A site that combines exposed β-strand edges, nonpolar patches and charged side chains poses a compound problem: a partner must satisfy backbone hydrogen bonds, cover hydrocarbon and pair charges, all in one geometry. The site here belonged to a bacterial AMMECR1 domain-containing protein, and the partner was a 67-residue minibinder. All structures and binding effects described are computed estimates that await experimental confirmation.

The target sequence was: MKPAELARLTVEKYIKERQAPLAPSALIGIDVEKAGTFVSIKTNDGDLRGCIGTIFPTKSTVIEEIIHNAITAATEDPRFEEIQRQELNSLIYSVDILYPPEPVRSFDELDPKIYGIIVAAKSGRQALLLPDLEGIDTVEDQVGICKNKAGIPLNESIAIQRFKVERHPE

The starting binder was: RRNYATVIVPLRPNGDLRAPSRTTVELLARDIGDPELRERMFERLLRLATRLRAEGIVNVAIPDPIR

Folding the sequences together gives this model.
């Protein structure tokens, strides 16, 4: 099955039965054993309904990572109520597989269409911006929006990491 | 409006366990004006963080989805 099909199967089974599905032996298009993943859930109208991710692998397999993040995105995203059974037919799923983030030394190593970024301040404030977001066309916009979302003070030094994703839509 | 940036919630920054702060909720809920909804978000974030810490997870990201 494809990664997004696993996310759908997982959410539908969990909402109906309060049980995770049995892990399949493999996923189509996945060559890594472990990875951080993001599971995105939208309504048919394109509105965000839930999205939770891990940057680094927390489970023994990427399959278990997707199952765990799918349940969390559906039931414990603080921005939304838990997904209800009557919504299940109106949802669209996507799974992103993260390549490990790497530090950058200058803005020349960034590209908003190719790389997401993580900004971190010494205070412990952090934020992440995924690659290829609508309306984010320059490095300056990408970094500036990310710092603003992190609430990082103007004068505080930051470290920047970049990362790629493999997108697996439904 | 879409939220284009994600707050990373550190669950074990620098080796210490921390509860998510109210500042984290304020960043996630910046466009939500209803105080009751913001308080519910804070309670839900605390519950999520507690569960993830019990599983040994050190960070969680709450991003906008990729297009």
């Amino acid at each position: 099955m494809k990664p997004a099909e696993l996310a759908r199967l997982t959410v539908e089974k969990y909402i109906k039965e309060r049980q995770a599905p049995l892990a399949p032996s493999a996923l189509i298009g996945i060559d890594v054993e472990k990875a951080g993943t993001f599971v995105s859930i939208k309504t048919n109208d394109g509105d965000l309904r839930g999205c939770i991710g891990t940057i680094f692998p927390t489970k023994s397999t990427v399959i278990e990572e997707i199952i765990h993040n799918a349940i969390t995105a559906a039931t414990e995203d603080p921005r939304f109520e838990e997904i209800q059974r009557q919504e299940l037919n109106s949802l669209i799923y996507s799974v992103d597989i993260l390549y490990p983030p790497e530090p950058v030394r200058s803005f020349d190593e960034l590209d908003p269409k190719i790389y997401g970024i993580i900004v971190a301040a010494k205070s412990g404030r952090q934020a992440l911006l995924l690659p290829d977001l609508e309306g984010i066309d320059t490095v300056e916009d990408q970094v500036g929006i990310c710092k603003n979302k992190a609430g990082i003070p103007l004068n505080e030094s930051i470290a920047i990491q970049r990362f790629k994703v493999e997108r697996h839509p439904e | 409006r879409r939220n284009y940036a994600t707050v990373i919630v550190p669950l074990r920054p620098n080796g210490d366990l921390r509860a998510p702060s109210r500042t984290t909720v304020e960043l996630l809920a910046r466009d939500i004006g209803d105080p009751e909804l913001r308080e519910r978000m804070f309670e839900r974030l605390l519950r999520l963080a507690t569960r993830l810490r019990a599983e040994g997870i050190v960070n969680v990201a709450i991003p906008d989805p990729i297009r």

In the starting model, the binder's first strand ran along target Gln126 to Leu128, its second strand lay against target Cys51 to Gly53, and its second helix covered the region from target His68 to Glu81. Each candidate carried mutations in the binder and was compared with the reference, the best design up to that point.

Leu28→Glu + Ala61→Leu was predicted to be a loss for binding. Leu28 had made no steady contact, whereas Ala61 had rested on target Phe38 and Gly53, sharing a backbone hydrogen bond with the latter. The candidate could not be placed reliably. Leucine may have crowded the strand pairing, though the new glutamate could also have disturbed the binder's first helix.

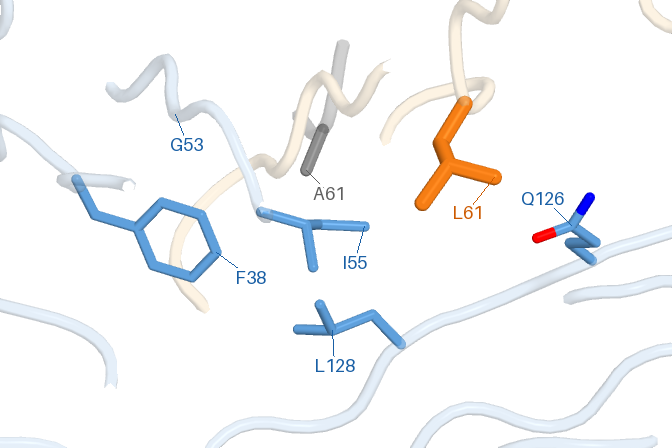
Ala61→Leu, laid onto the earlier pose near target Phe38 and Gly53, with the old side chain gray, the new one orange and target residues blue. The close-ups each come from a single predicted structure, whose polar contacts are dashed; the discussion ignores those that don't recur across predictions.

What Thr6→Ala + Pro63→Ala produced in the model was much tighter binding. Ala6 kept the backbone bond to target Leu128 and also touched target Phe38. Ala63 kept the proline's contacts and added a backbone bond to target Cys51, plausibly because alanine has the amide hydrogen that proline lacks. Binder Tyr4 also paired with target Leu130, and binder Asp64 formed a salt bridge with target Arg79. The credit could not be divided, and both mutations entered the reference.

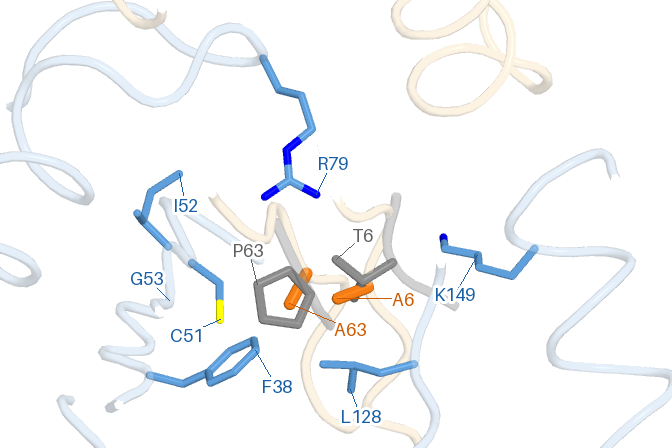
Pro63→Ala and Thr6→Ala with target Phe38, Cys51, Arg79 and Leu128.

The Tyr4→His + Met41→Asn variant lost much of its predicted affinity. The binder shifted, and His4 lay on target Ile136 instead of pairing with target Leu130. Asn41 only grazed target Arg79, against which methionine had rested, and binder Ile8 lost its backbone bond to target Gln126. Smaller, more polar side chains probably offered too little nonpolar surface to hold the original arrangement.

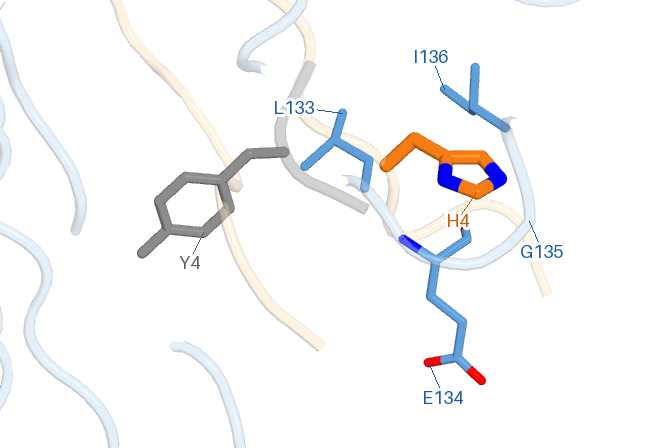
Tyr4→His near target Leu133 and Ile136, with the old binder laid onto the new pose.

The Ala6→Pro + Ala63→Glu variant was computed to engage the target far less strongly than the reference did. Both alanines had made backbone bonds and touched target Phe38, and without them no dependable pose emerged. Proline cannot donate a backbone hydrogen bond, and glutamate would bring charge to a nonpolar patch, so either could have been responsible.

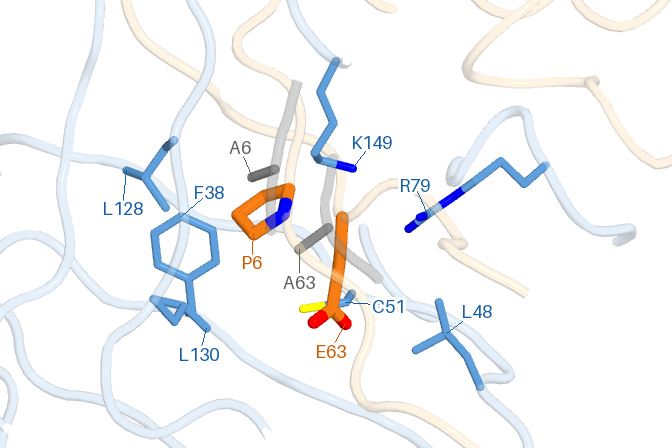
Ala63→Glu and Ala6→Pro with target Phe38, Cys51 and Leu128.

Ala6→Val + Arg44→Lys seemed, by prediction, to hurt binding badly. Lys44 preserved the salt bridge to target Glu81, while its hydrogen bond moved from the backbone of target Pro78 to that of Phe80. Val6 still touched target Leu128 but lost both the backbone bond to it and the contact with target Phe38. Binder Tyr4 and Ile8 lost their backbone bonds too, suggesting that a branched side chain had pried the strand away.

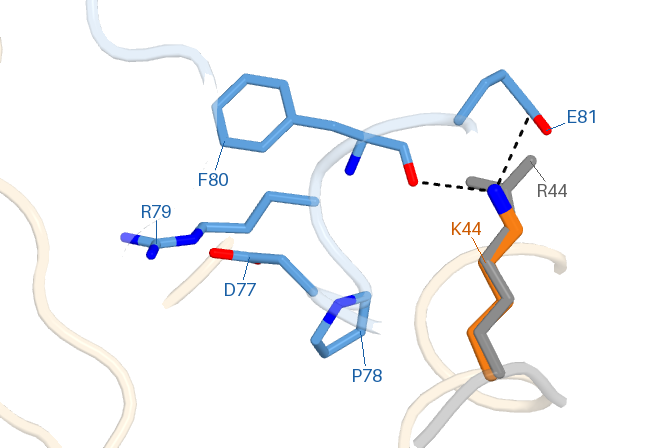
Arg44→Lys with target Pro78, Phe80 and Glu81.

Once Arg40→Lys + Ala61→Gly was introduced, the modelled interaction was greatly strengthened. Lys40 formed a salt bridge with target Glu81, where arginine had made no lasting contact. Gly61 gave up the methyl group's packing but kept the backbone bond to target Gly53, perhaps letting the strand settle more easily. Binder Tyr4 gained contacts with target Phe38 and Asp96, although its backbone bond to target Leu130 lapsed in this model, as did the bridge from binder Asp64 to target Arg79. This candidate became the reference.

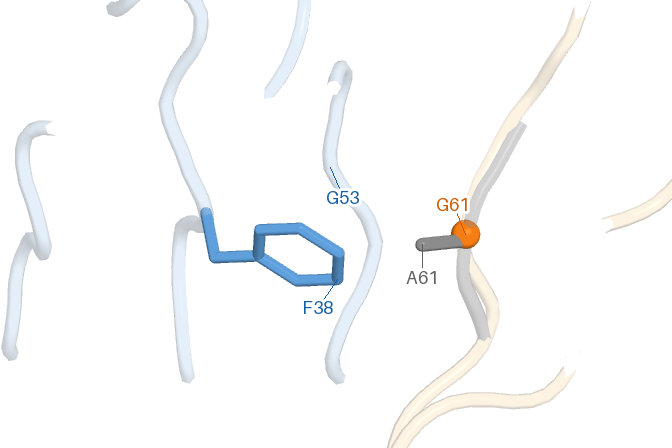
Ala61→Gly with target Phe38 and Gly53.

Arg1→Tyr + Asn59→Val amounted to a loss for predicted binding. Arg1 had only brushed target Arg167; tyrosine made a backbone hydrogen bond to it and leaned on target Lys42. Position 59 remained at the fringe, near target Ile55. These contacts did not explain the decline.

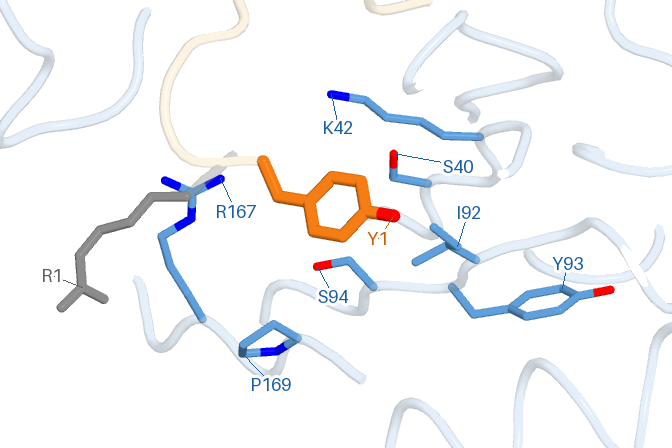
Arg1→Tyr with target Lys42 and Arg167.

Ala6→Glu + Ile8→Leu produced much weaker computed binding. In a shifted pose, Glu6 left target Phe38 and Leu128 for Lys149. Leu8 held none of the isoleucine's contacts with target Ile55 and Gln126 to Leu128, and binder Tyr4 lost target Phe38 and Asp96. The first strand had apparently slipped, whether through the added charge or the altered branching.

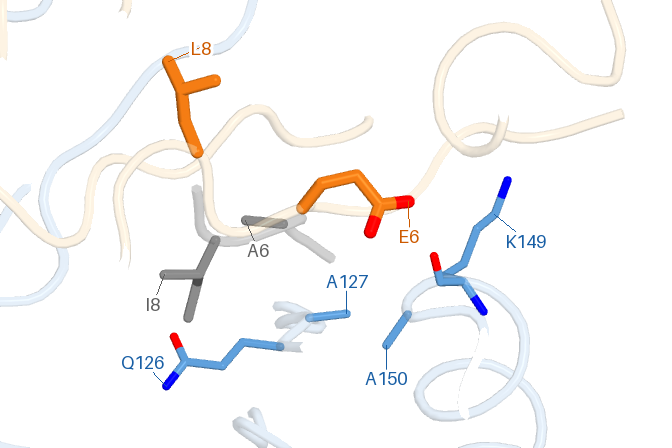
Ile8→Leu and Ala6→Glu near target Gln126 and Lys149, with the old binder laid onto the new pose.

The Arg1→Met + Arg2→Ile variant gained predicted affinity. Met1 settled against target Arg167 and Pro169. Arg2 had hydrogen-bonded to target Ser40 but held its positive charge close to target Lys42; isoleucine packed against both and retained the backbone bond to target Arg167. Relief of repulsion, with added nonpolar contact, was a reasonable explanation. Binder Asn3 also bonded to target Arg167, and the bridge from binder Asp64 to target Arg79 returned. The pair was carried into the reference.

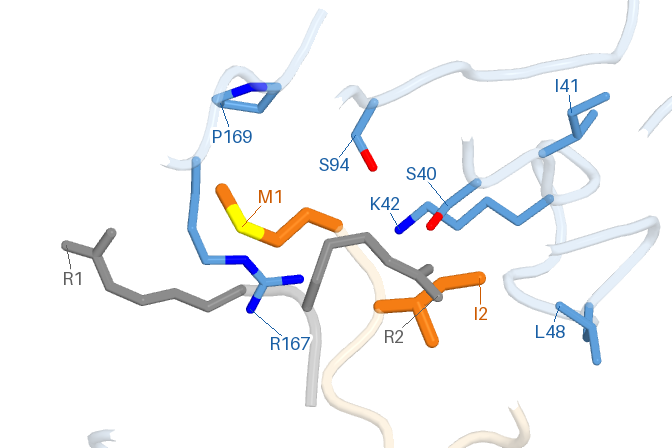
Arg2→Ile and Arg1→Met with target Ser40, Lys42, Arg167 and Pro169.

The Val7→Phe + Gly61→Ala variant was predicted to engage the target much less strongly than the reference did. Phe7 extended the valine's contact with target Lys149 to Ala150, and Ala61 regained target Phe38. However, binder Met1 came away from target Arg167 and Pro169, and binder Ile2 from target Ser40. Local bulk may have been accommodated at the expense of the binder's N-terminus.

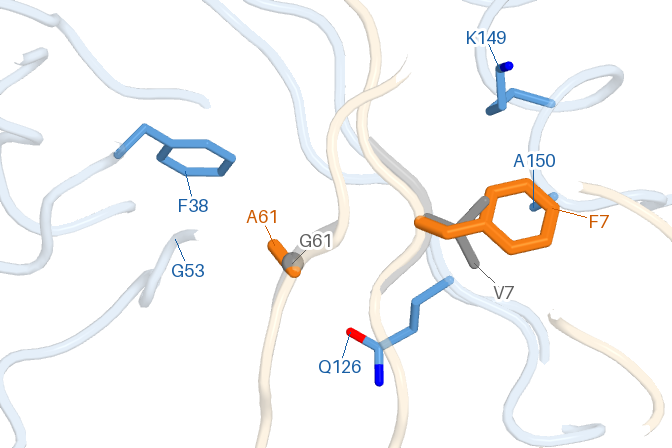
Gly61→Ala and Val7→Phe with target Phe38, Gly53, Lys149 and Ala150.

Asn3→Ser + Arg51→Phe appeared in the calculation to harm binding severely. Ser3 lost the hydrogen bond to target Arg167 and scarcely reached target Leu133. Phe51 lay against target Thr72 and Glu76, but a phenyl ring could not replace the arginine's hydrogen bond to the former or its salt bridge to the latter. The bridge from binder Lys40 to target Glu81 also disappeared.

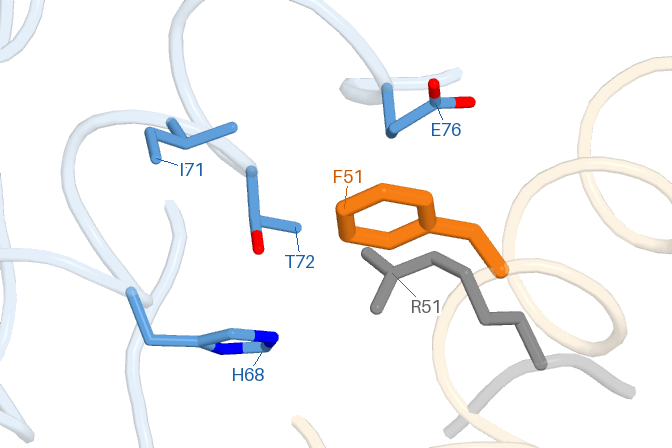
Arg51→Phe with target Thr72 and Glu76.

With Val7→Ala + Arg51→Leu in place, the predicted interaction was deeply undermined. Alanine offered less surface where valine had met target Lys149, and leucine had no polar group for target Thr72 or Glu76. No credible pose was obtained, so these explanations rested on the former contacts alone.

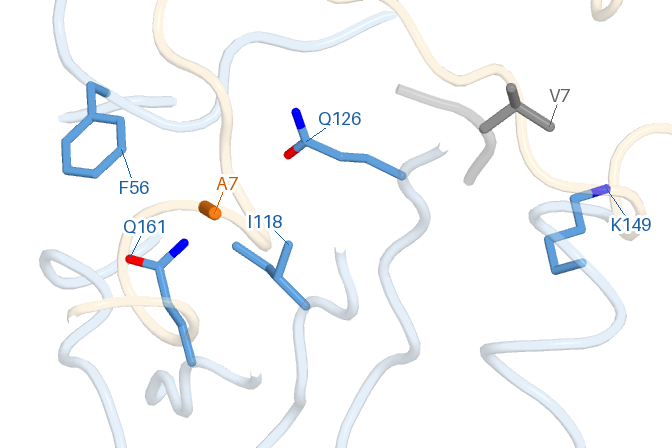
Val7→Ala, laid onto the earlier pose near target Gln126 and Lys149.

Ala6→Gln + Arg51→His was, in the model, a heavy loss for binding. The binder's position was left uncertain. Glutamine may have been too long for the alanine's place beside target Phe38 and Leu128, while histidine, shorter than arginine and mostly neutral, was probably a poor partner for target Glu76.

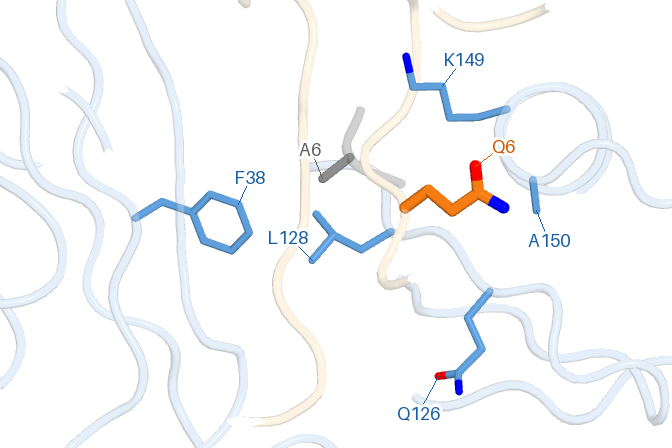
Ala6→Gln, laid onto the earlier pose near target Phe38 and Leu128.

What Asn3→Asp + Arg51→Ile yielded was far weaker predicted binding. Asp3 stayed on target Leu133 but, despite its complementary charge, lost the bond to target Arg167. Ile51 merely touched target Glu76, which formed a salt bridge with binder Arg47 instead. That substitute apparently did not offset the losses, which included the bond to target Thr72 and the bridge from binder Lys40 to target Glu81.

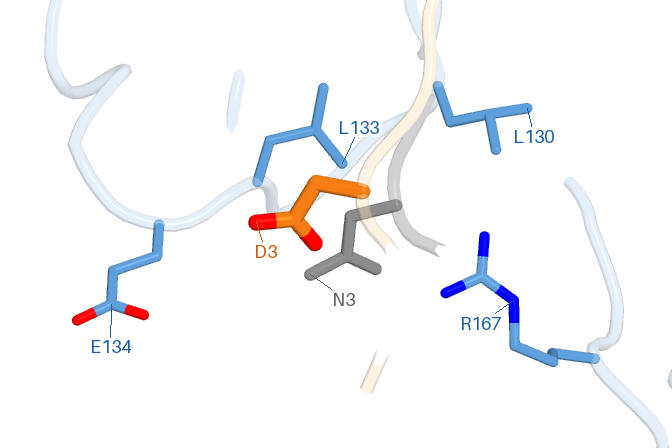
Asn3→Asp with target Leu133 and Arg167.

The Ala6→Glu + Leu27→Met variant lost a great deal of computed affinity. Glu6 formed a salt bridge with target Lys149, but in a displaced pose lacking the backbone bond to target Leu128. Met27 lost the leucine's contact with target Ala150, and binder Ile2 let go of target Ser40 and Arg167. A new ion pair seemed poor compensation for the original strand alignment.

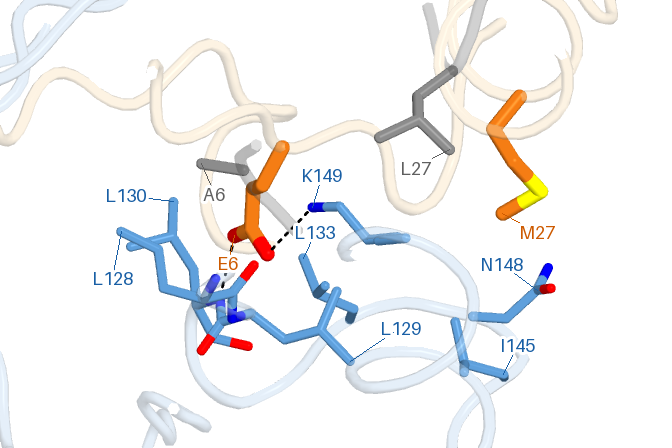
Ala6→Glu and Leu27→Met with target Leu128, Asn148 and Lys149.

The Leu52→Thr + Ile57→Ser variant was expected to engage the target far more weakly than the reference did. Leu52 had hardly reached target His68, Ile57 had rested on target Thr58, and the candidate gave no trustworthy pose. Such modest contacts did little to explain the effect; the two nonpolar residues may also have supported the binder's own fold.

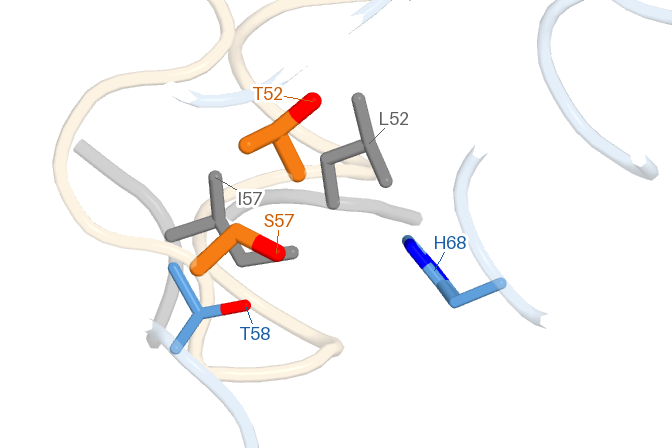
Ile57→Ser and Leu52→Thr with target Thr58 and His68.

Ala6→Gln + Asp64→Trp looked very damaging to predicted binding. Gln6 kept the backbone bond to target Leu128 and the contact with target Phe38, so a longer side chain did not necessarily break that pairing. Trp64 lay against target Arg79 but forfeited the aspartate's salt bridges to target Arg79 and Lys149. Binder Met1 and Ile2 lost contacts as well, and either mutation could have contributed.

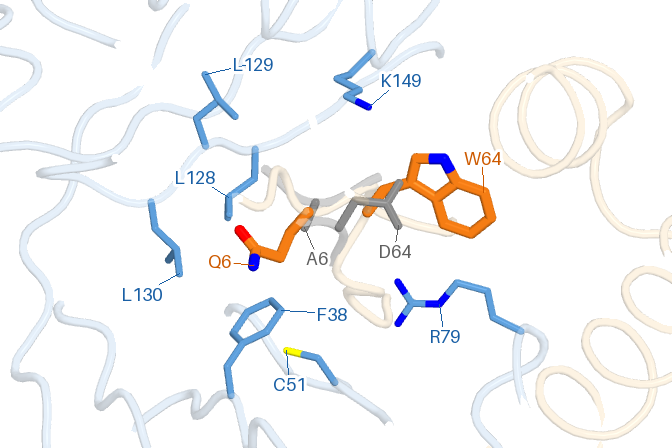
Ala6→Gln and Asp64→Trp with target Phe38, Arg79, Leu128 and Lys149.

Once Ile8→Ala + Met41→Leu was made, the modelled interaction was greatly weakened. Ala8 still touched target Gln126, but lost the backbone bond to it and the packing against target Ile55, Ala127 and Leu128. Leu41 kept target Arg79 and added Pro78, which made the shortened side chain at position 8 the likelier cause.

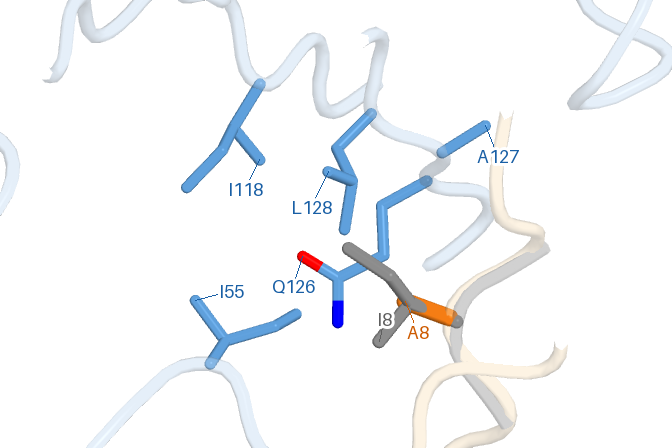
Ile8→Ala with target Ile55, Gln126, Ala127 and Leu128.

The best design overall was therefore the reference carrying Arg1→Met + Arg2→Ile + Thr6→Ala + Arg40→Lys + Ala61→Gly + Pro63→Ala. It was predicted to bind far better than the starting binder, with a confidently modelled interface.

Its sequence was: MINYAAVIVPLRPNGDLRAPSRTTVELLARDIGDPELREKMFERLLRLATRLRAEGIVNVGIADPIR

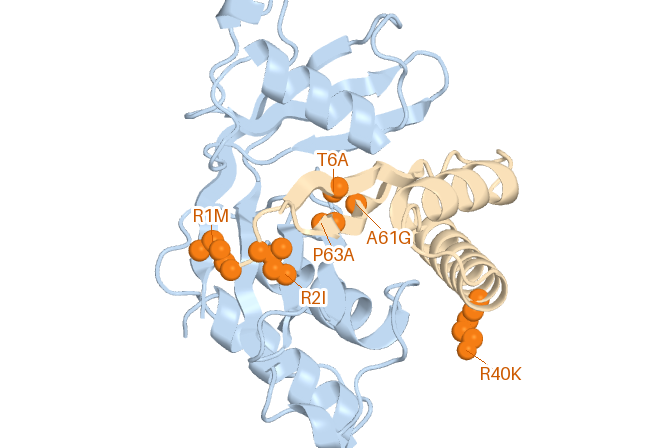
The final complex, with the target pale blue, the binder pale orange and the side chains that differ from the start as orange spheres.

Because mutations came in pairs, the preferences at single positions remained inferences. The predictions favored, above all, backbone pairing along both binder strands: Tyr4, Ala6 and Ile8 with target Leu130, Leu128 and Gln126, and Gly61 and Ala63 with target Gly53 and Cys51. Small residues suited binder positions 6, 61 and 63 near target Phe38, while the larger Tyr4 and Ile8 covered the nonpolar surface on either side. Uncharged, nonpolar residues suited binder positions 1 and 2, beside target Lys42 and Arg167.

Around this core, the models favored complementary charge: binder Arg51 for target Glu76 and Thr72, binder Lys40 and Arg44 for target Glu81, and binder Asp64 for target Arg79 and Lys149. They argued against proline in the paired strands, bulk or charge at the small positions, shortening or reshaping binder Ile8, and trading the salt bridges of binder Arg51 or Asp64 for simple packing.